Amino acid replacements in a minibinder against FAD synthase

The target is FAD synthase from Chlamydiota, possibly a single domain of it: MKILNFASDFKKVIFPCNITIGVFDGLHLGHRLILKKLKEKKGLSIVITFENHPLDILNPEIKIKTIYNLDEKLELLKSFDIDMVVLIKFSKKFASLSYLDFLKELKNRFAFKYLVVGDDVKIGKNQEGNKDKIKSLENVLDFKTEFIEKVKYENKVISSNWIRELIDEKNYSLVSKLLNKKVKKWQKINQLISLAE

The starting minibinder, the first baseline, is: MDRFDRLVKRMARLIARVDKDDGDLFEIIANKMKNSNYTPEEFKKYMLPFVESLIRDHDISRRQRREIRRLLRELVEAFRRSQ

In silico complex, binder last:
């Protein structure tokens, strides 16, 4: 799996490829459906994600505790046979980038055919790049989008926030189900869940 | 490991001496094509421009250019046999 930095000047990928964009904190069953649909496309599978959490910049008072650190997230993405990961350092400067300018930059670096994202997607400045806005750019920027419905467990939407709440409640049995991973007892210190031994 | 896999690794190392990211990209793309439904014609279609742009954009010796082009021809033939 190749890891590229969004800020670096790497060679344009002209080989057929498909992308997804997300925080992917926890790589829970909802994220895994997105990755599955991405990999079903012919060409390279490319994950655009962040090395830090966007809330650390946008609302630092929350003091978000990520489900996995960066190294753990990258190891999981590698285990899904993802071809490439593009890491973005989320900053106030990046947060000011419009969804249009962001998608133009991605199209300039990757000749992608499909963008595969959740149907609740929000990208770019002030989270203005929603489903309808992204769809309006398909012809102008020459790509197609697949929007993925949220995954539910017992009629509740699976989310990173819910998983963080379950970790705080020490409900590690349910966390393991939502992450599709075994939880080891010694890794329960407020944030980390990893593979069973 | 078959002949195609050995040639991909050899080519990727040779390219990586010129540009590490291009060496890694070559290997990823070549392996992706082998493990997917690509034809030998499609393999050449994507890998020939990649190699030629590398040769054009870098100060590569005449000997190294000949070796890279020779390895690409061997790779196309090995891809055909691996199908």
């Amino acid at each position: 799996m190749k890891i590229l930095n969004f800020a670096s000047d790497f060679k344009k990928v002209i080989f057929p490829c498909n992308i997804t964009i997300g925080v992917f904190d926890g790589l829970h069953l909802g994220h895994r459906l997105i990755l599955k649909k991405l990999k079903e496309k012919k060409g390279l599978s490319i994950v655009i994600t962040f090395e830090n959490h966007p809330l650390d910049i946008l609302n630092p008072e929350i003091k978000i505790k990520t489900i996995y650190n960066l190294d753990e997230k990258l190891e999981l993405l590698k285990s899904f046979d993802i071809d490439m990961v593009v890491l973005i350092k989320f900053s106030k400067k990046f947060a000011s980038l419009s969804y249009l300018d962001f998608l133009k930059e991605l199209k300039n670096r990757f000749a992608f055919k499909y963008l595969v994202v959740g149907d609740d997607v929000k990208i770019g400045k002030n989270q203005e790049g929603n489903k309808d806005k992204i769809k309006s750019l398909e012809n102008v920027l020459d790509f197609k989008t697949e929007f993925i419905e949220k995954v539910k467990y017992e009629n509740k939407v699976i989310s990173s926030n819910w998983i963080r709440e379950l970790i705080d409640e020490k409900n590690y049995s349910l966390v393991s189900k939502l992450l599709n991973k075994k939880v080891k007892k010694w890794q329960k210190i407020n944030q980390l869940i990893s593979l069973a031994e | 490991m078959d002949r195609f896999d050995r040639l991909v690794k050899r080519m990727a190392r040779l390219i990586a001496r010129v540009d590490k990211d291009d060496g890694d990209l070559f290997e990823i793309i070549a392996n992706k094509m082998k493990n997917s439904n690509y034809t030998p014609e499609e393999f050449k279609k994507y890998m020939l421009p990649f190699v030629e742009s590398l040769i054009r954009d870098h100060d590569i010796s005449r000997r190294q250019r000949r070796e890279i082009r020779r390895l690409l021809r061997e790779l196309v033939e090995a891809f055909r046999r691996s199908q």

All complexes described here are computer models, and the binding outcomes drawn from them are predictions rather than measurements.

The first mutant, K20L/K32I, is expected to be a much weaker binder. In the baseline, the binder's Lys20 sits near the like-charged target Lys2, while its Lys32, also on helix 2, rests against target Leu44 and forms a salt bridge with Asp83. Losing that bridge may matter, but the mutant cannot be reliably placed on the target, so the cause is uncertain.

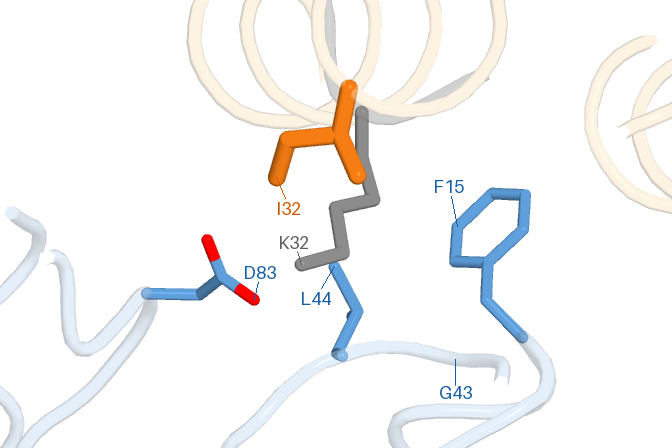
K32I beside target Phe15, Gly43, Leu44 and Asp83, with the old side chain gray, the new one orange and target residues blue. Here and below, any dashes link polar atoms that lie close in one sampled model; the description keeps to bonds found in a majority of the models.

With L25F/M33Y, predicted binding is greatly reduced. On helix 2, the original Leu25 lies against target Met84, and Met33 against target Phe15. Aromatic rings may be too bulky at one or both sites, though no dependable model of the complex emerges to show this.

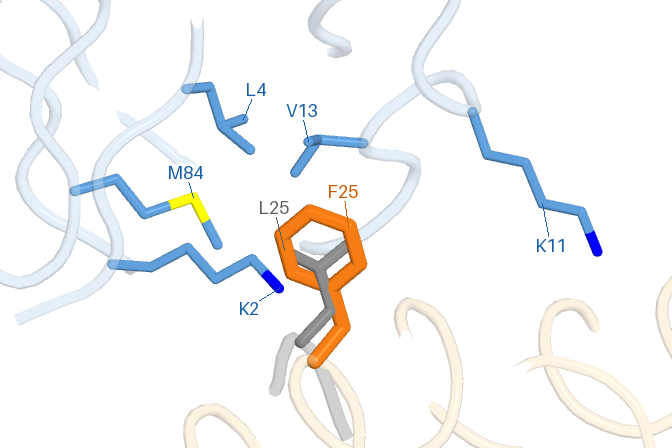
L25F with target Lys2, Leu4, Lys11, Val13 and Met84.

The single replacement I28Q also sharply reduces predicted binding. Ile28 on helix 2 leans on target Lys2, and the glutamine mutant has no convincing bound arrangement. Much of a lysine side chain is hydrocarbon, so a nonpolar neighbor plausibly suits it better than an amide.

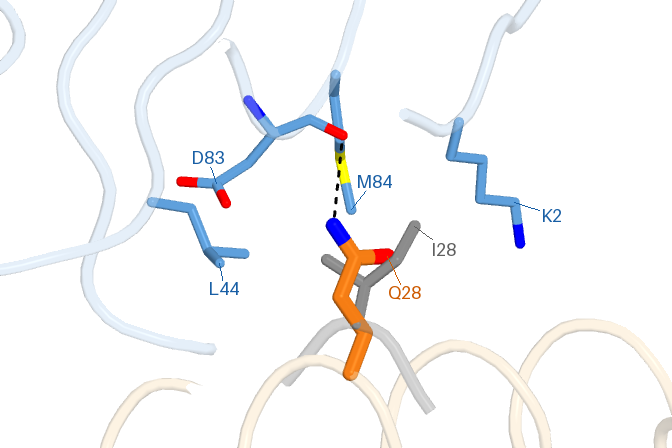
I28Q with target Lys2, Leu44, Asp83 and Met84.

L25I is expected to be a much stronger binder and becomes the baseline. Where the binder's leucine meets target Met84, isoleucine also reaches Leu4 and Phe10. The two side chains are equal in size but branch at different carbons, suggesting that shape decides the fit to this hydrophobic patch.

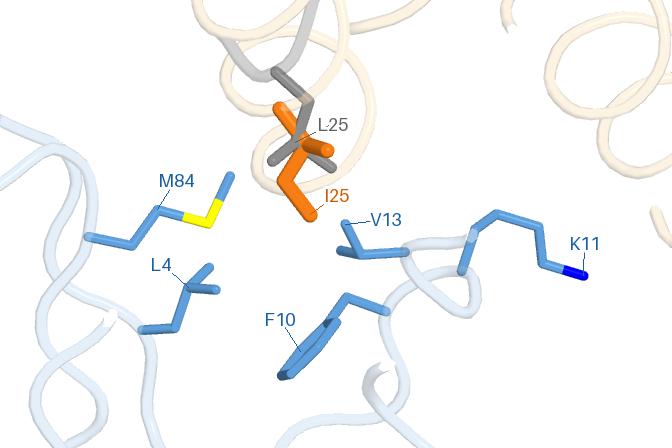
L25I among target Leu4, Phe10, Lys11, Val13 and Met84.

For Y46L/P49K, on helix 3, predicted binding falls far below the new baseline. Leu46 still touches target Phe15 and Pro16, and Lys49, like the proline, touches target Ile14, so the local contacts explain little. Farther away, the binder's Asp21 and Ile25 lose target Leu4, which may contribute.

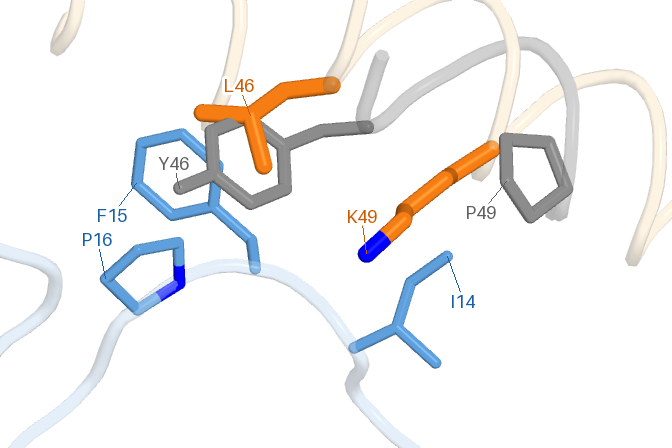
Y46L/P49K beside target Ile14, Phe15 and Pro16.

I29V/S53H is expected to be a weaker binder. On helix 2, Val29 keeps isoleucine's contact with target Phe15 but not with Leu44, and the binder's Lys32 slips away from Phe15. Position 53 on helix 3 only grazes target Lys11 with either side chain. Looser packing is a possible cause, but neither replacement is tested alone.

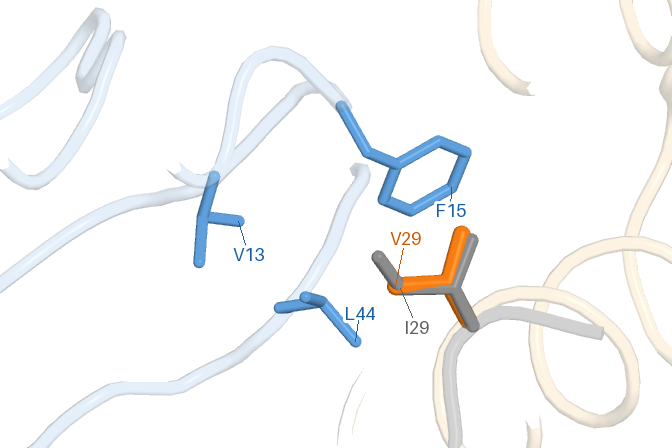
I29V with target Val13, Phe15 and Leu44.

D21S/K32F leaves predicted binding essentially unchanged, and the baseline stands. These helix 2 replacements remove salt bridges to target Lys2 and Asp83. However, Ser21 meets target Leu4 and Phe10, Phe32 adds target Gly43 to the lysine's packing partners, and the binder's Glu27 takes up pairing with Lys2. The gains may offset the losses.

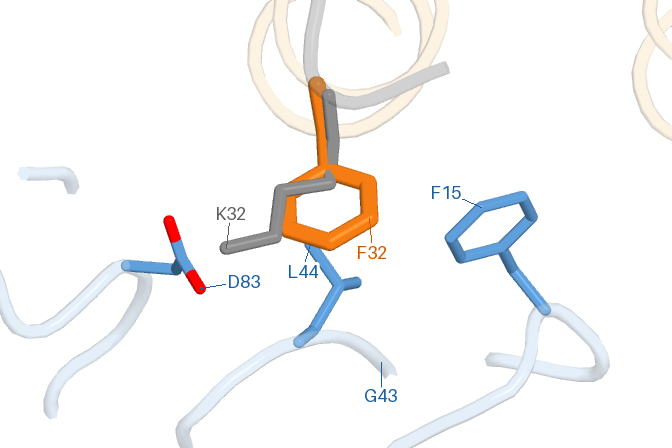
K32F with target Phe15, Gly43, Leu44 and Asp83.

K20M/Y38L gives a much weaker predicted binder. Met20 removes the like-charge encounter with target Lys2 but finds no lasting contact. In the binder's loop, Tyr38 lies against target Phe15 and Lys42, whereas Leu38 merely brushes Phe15. Losing the ring may be costly, although an effect of replacing Lys20 cannot be excluded.

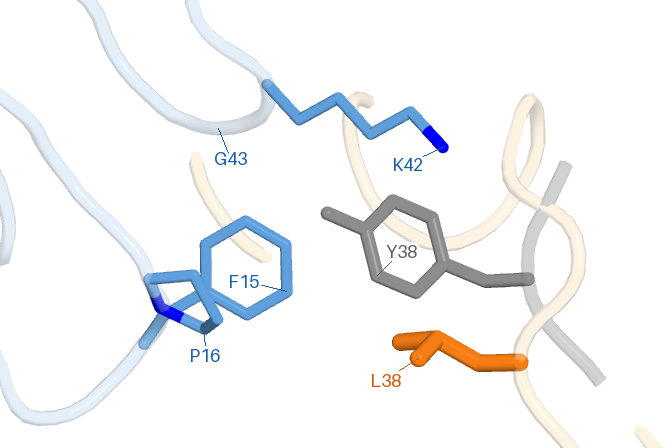
Y38L near target Phe15, Pro16, Lys42 and Gly43.

Predicted binding is improved by I29P/H58Y, and both replacements enter the baseline. The binder's Pro29 retains contact with target Phe15 and Leu44, while its loop residue Tyr58 settles against target Lys11, which histidine hardly reaches. The binder's Lys32 also gains a hydrogen bond to the backbone of target Gly43. Proline usually strains a helix, so the added contacts may outweigh such a cost.

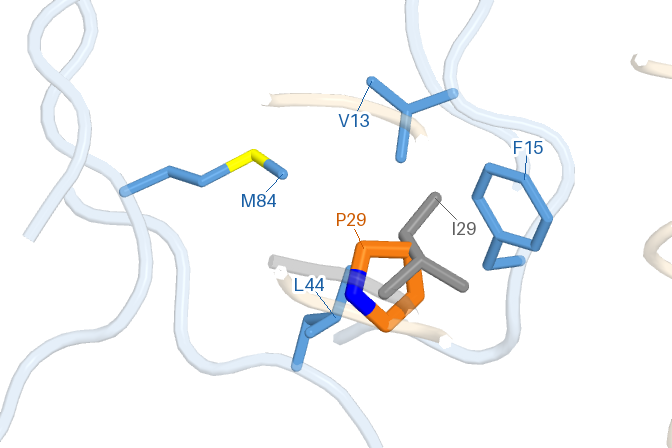
I29P with target Val13, Phe15, Leu44 and Met84.

K32N reduces predicted binding. The binder's Asn32 keeps the hydrogen bond to target Gly43 and the contact with Leu44, but it no longer packs against Gly43 or Asp83, and the salt bridge to Asp83 becomes a hydrogen bond. Since uncharged phenylalanine is tolerated in D21S/K32F, the shorter reach may matter as much as the missing charge.

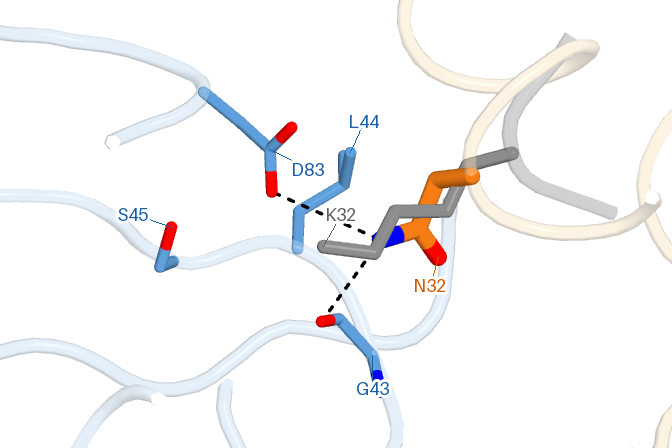
K32N with target Gly43, Leu44, Ser45 and Asp83.

The D24I mutant is expected to bind much more weakly. Asp24 on helix 2 forms a salt bridge with target Lys2. With isoleucine there, the binder shifts on the target, Ile24 only skims target Lys11, and the binder's Asp21 loses its own bridge to Lys2. The aspartate appears to help hold the helix in position.

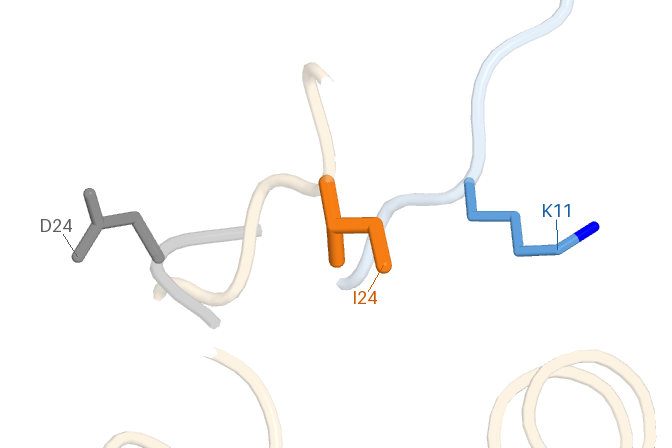
D24I near target Lys11, with the old binder superimposed on the new pose.

D19E/D24L likewise greatly reduces predicted binding. The binder's loop residue Asp19 has only marginal contact with target Asp9, whereas replacing Asp24 again removes a charge partner of target Lys2. The mutant's placement is too uncertain for its contacts to be read, but the result agrees with D24I in suggesting that a hydrophobic side chain cannot stand in for this aspartate.

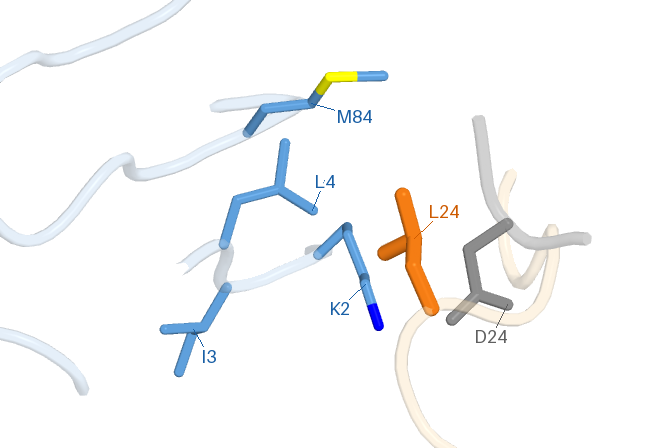
D24L superimposed on the earlier design's pose, with target Lys2, Ile3, Leu4 and Met84.

With M11I/I28V, a much weaker binder is expected. Position 11 on helix 1 has no persistent target contact before or after. The binder's Val28 keeps target Lys2, Asp83 and Met84 and adds Leu44, while its Glu27 takes over Asp21's salt bridge to Lys2. These contacts do not readily explain so large a drop.

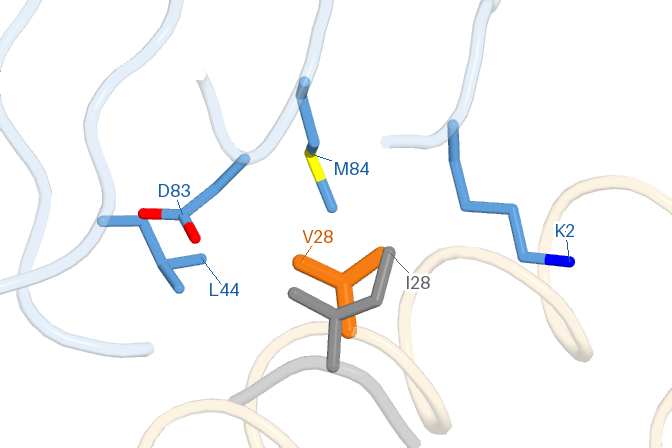
I28V among target Lys2, Leu44, Asp83 and Met84.

P29A/P49A is expected to be a stronger binder and is carried forward. The binder's Ala29 keeps target Phe15 but loses Leu44, and position 49 stays at the fringe of target Ile14. Elsewhere, the binder's Ile25 regains target Met84 and its Tyr46 gains Ile14, although its Met33 loses Phe15 and Pro16. Alanine restores the backbone hydrogen bond donor that proline lacks, so more regular helices are a reasonable explanation.

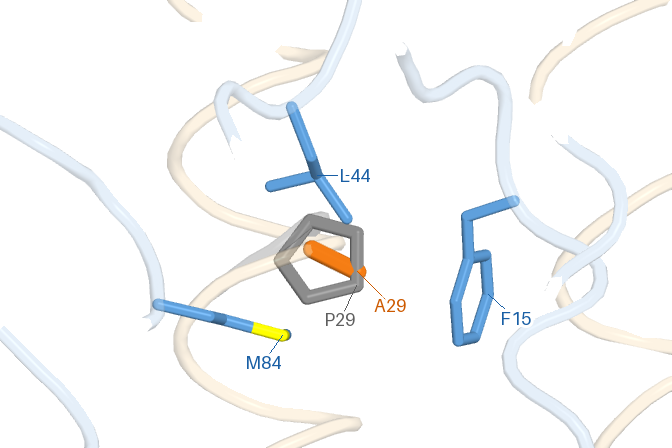
P29A with target Phe15, Leu44 and Met84.

Predicted binding is about the same with K32M/Y58A, which is not adopted. The binder's Met32 still covers target Gly43 and Leu44 but gives up the salt bridge to Asp83, and its Ala58 no longer reaches target Lys11. Neither lost interaction seems essential in this baseline.

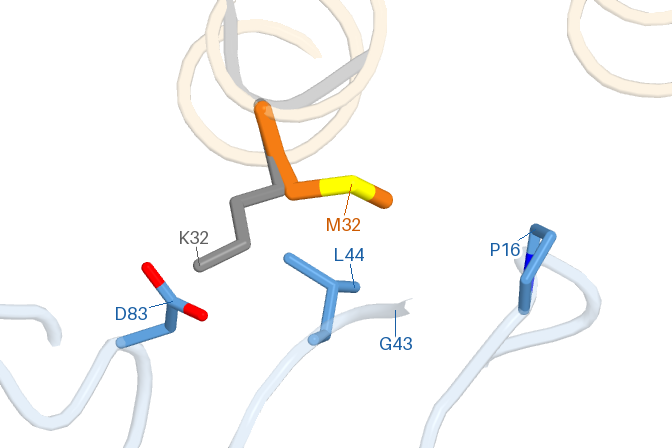
K32M with target Pro16, Gly43, Leu44 and Asp83.

I28V/Y58H makes little difference to predicted binding, so the baseline stays. The binder's Val28 keeps target Lys2 and trades Met84 for Leu44 and Asp83, while its His58 largely loses tyrosine's contact with target Lys11. The tolerance of valine here suggests that the drop with M11I/I28V involves M11I or the earlier, proline-containing baseline.

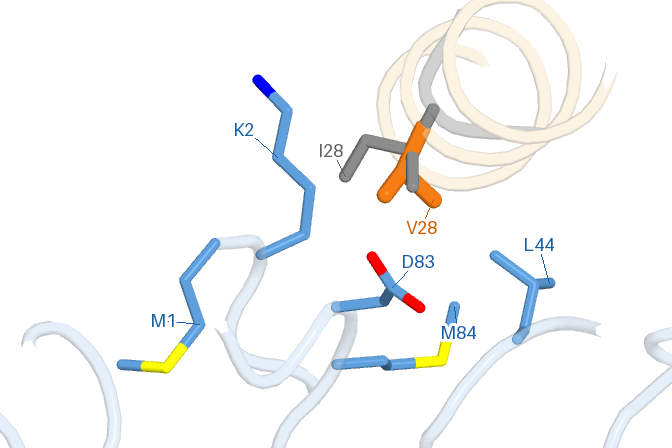
I28V with target Met1, Lys2, Leu44, Asp83 and Met84.

For D22N/D57M, predicted binding is greatly reduced. Asp22 on helix 2 contacts target Phe10 and Lys11 and hydrogen bonds to the Lys11 backbone, while Asp57 on helix 3 forms a salt bridge with that lysine. Asn22 scarcely reaches it, and Met57 touches it without pairing charges. The binder's Ile25 also loses target Leu4 and Phe10, so removing these acids may loosen the neighboring hydrophobic patch.

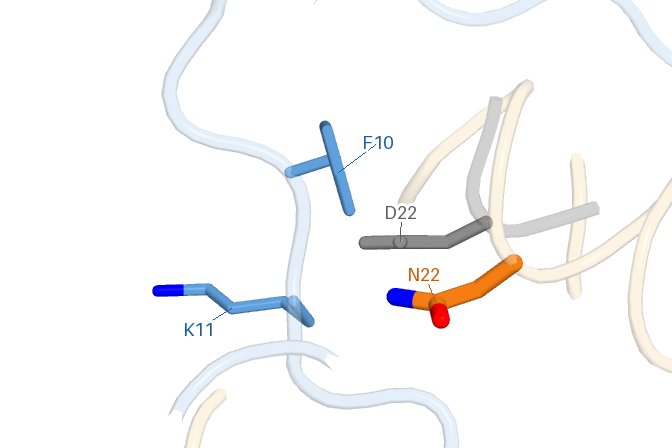
D22N beside target Phe10 and Lys11.

Y38F/L54I is expected to bind about as well as the baseline and is not kept. Like tyrosine, the binder's Phe38 rests on target Pro16 and Lys42, suggesting that the hydroxyl is dispensable. On helix 3, Ile54 has less contact with target Lys11 than leucine does, at no evident overall cost.

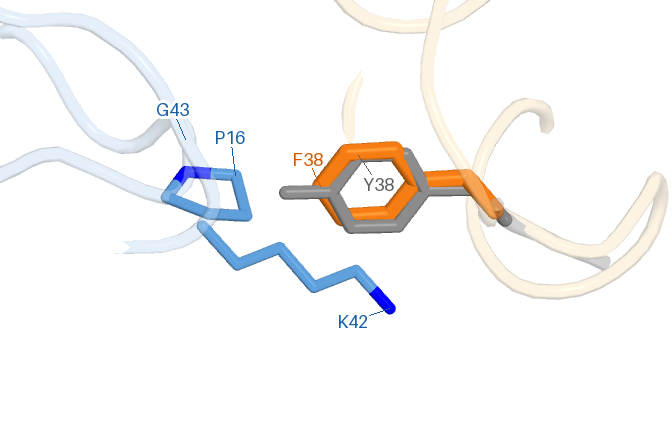
Y38F with target Pro16, Lys42 and Gly43.

The best design overall is the baseline reached with P29A/P49A. It differs from the start by L25I/I29A/P49A/H58Y, has a confidently modeled interface, and is expected to be a much stronger binder than the starting minibinder.

Its sequence is: MDRFDRLVKRMARLIARVDKDDGDIFEIAANKMKNSNYTPEEFKKYMLAFVESLIRDYDISRRQRREIRRLLRELVEAFRRSQ

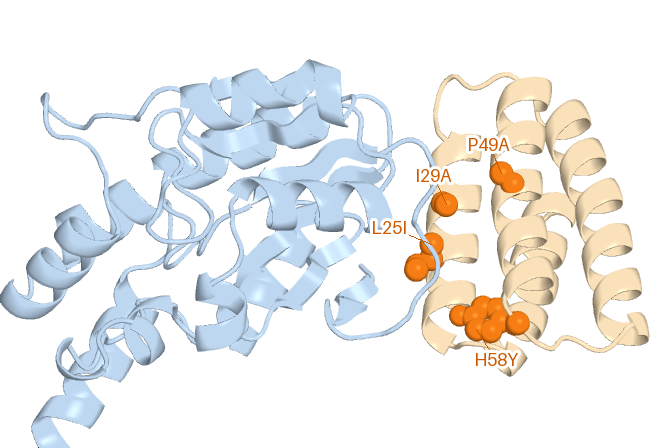
The whole final complex, with the target pale blue, the binder pale orange and side chains that differ from the start as orange spheres.

Against this target, the predictions favor a hydrophobic center flanked by acidic side chains. The clearest preference is for isoleucine at binder position 25, which in the final model meets target Leu4, Phe10, Val13, Phe15 and Met84. Nearby, a nonpolar residue such as isoleucine suits position 28. The binder's Ala29, Tyr46, Met47 and Phe50 gather around target Phe15, though Met47 and Phe50 are never varied, and alanines at 29 and 49 are favored as a pair over prolines.

On the flanks, the models favor binder Asp24 facing target Lys2, and binder Asp22 and Asp57, tested only together, facing target Lys11. Binder position 32 appears to need a side chain large enough to cover target Gly43 and Leu44, with charge optional, and position 38 seems best served by an aromatic ring. Positions 21, 54 and 58 look more permissive.

The predictions argue against hydrophobic replacements for Asp24, glutamine at 28, asparagine at 32, and removing Asp22 and Asp57 together. Aromatic rings at 25 and 33, leucine at 38 or 46, lysine at 49, isoleucine at 11 or 32, and nonpolar replacements for Lys20 also call for caution, although each appears only in a double mutant, where its own effect cannot be separated.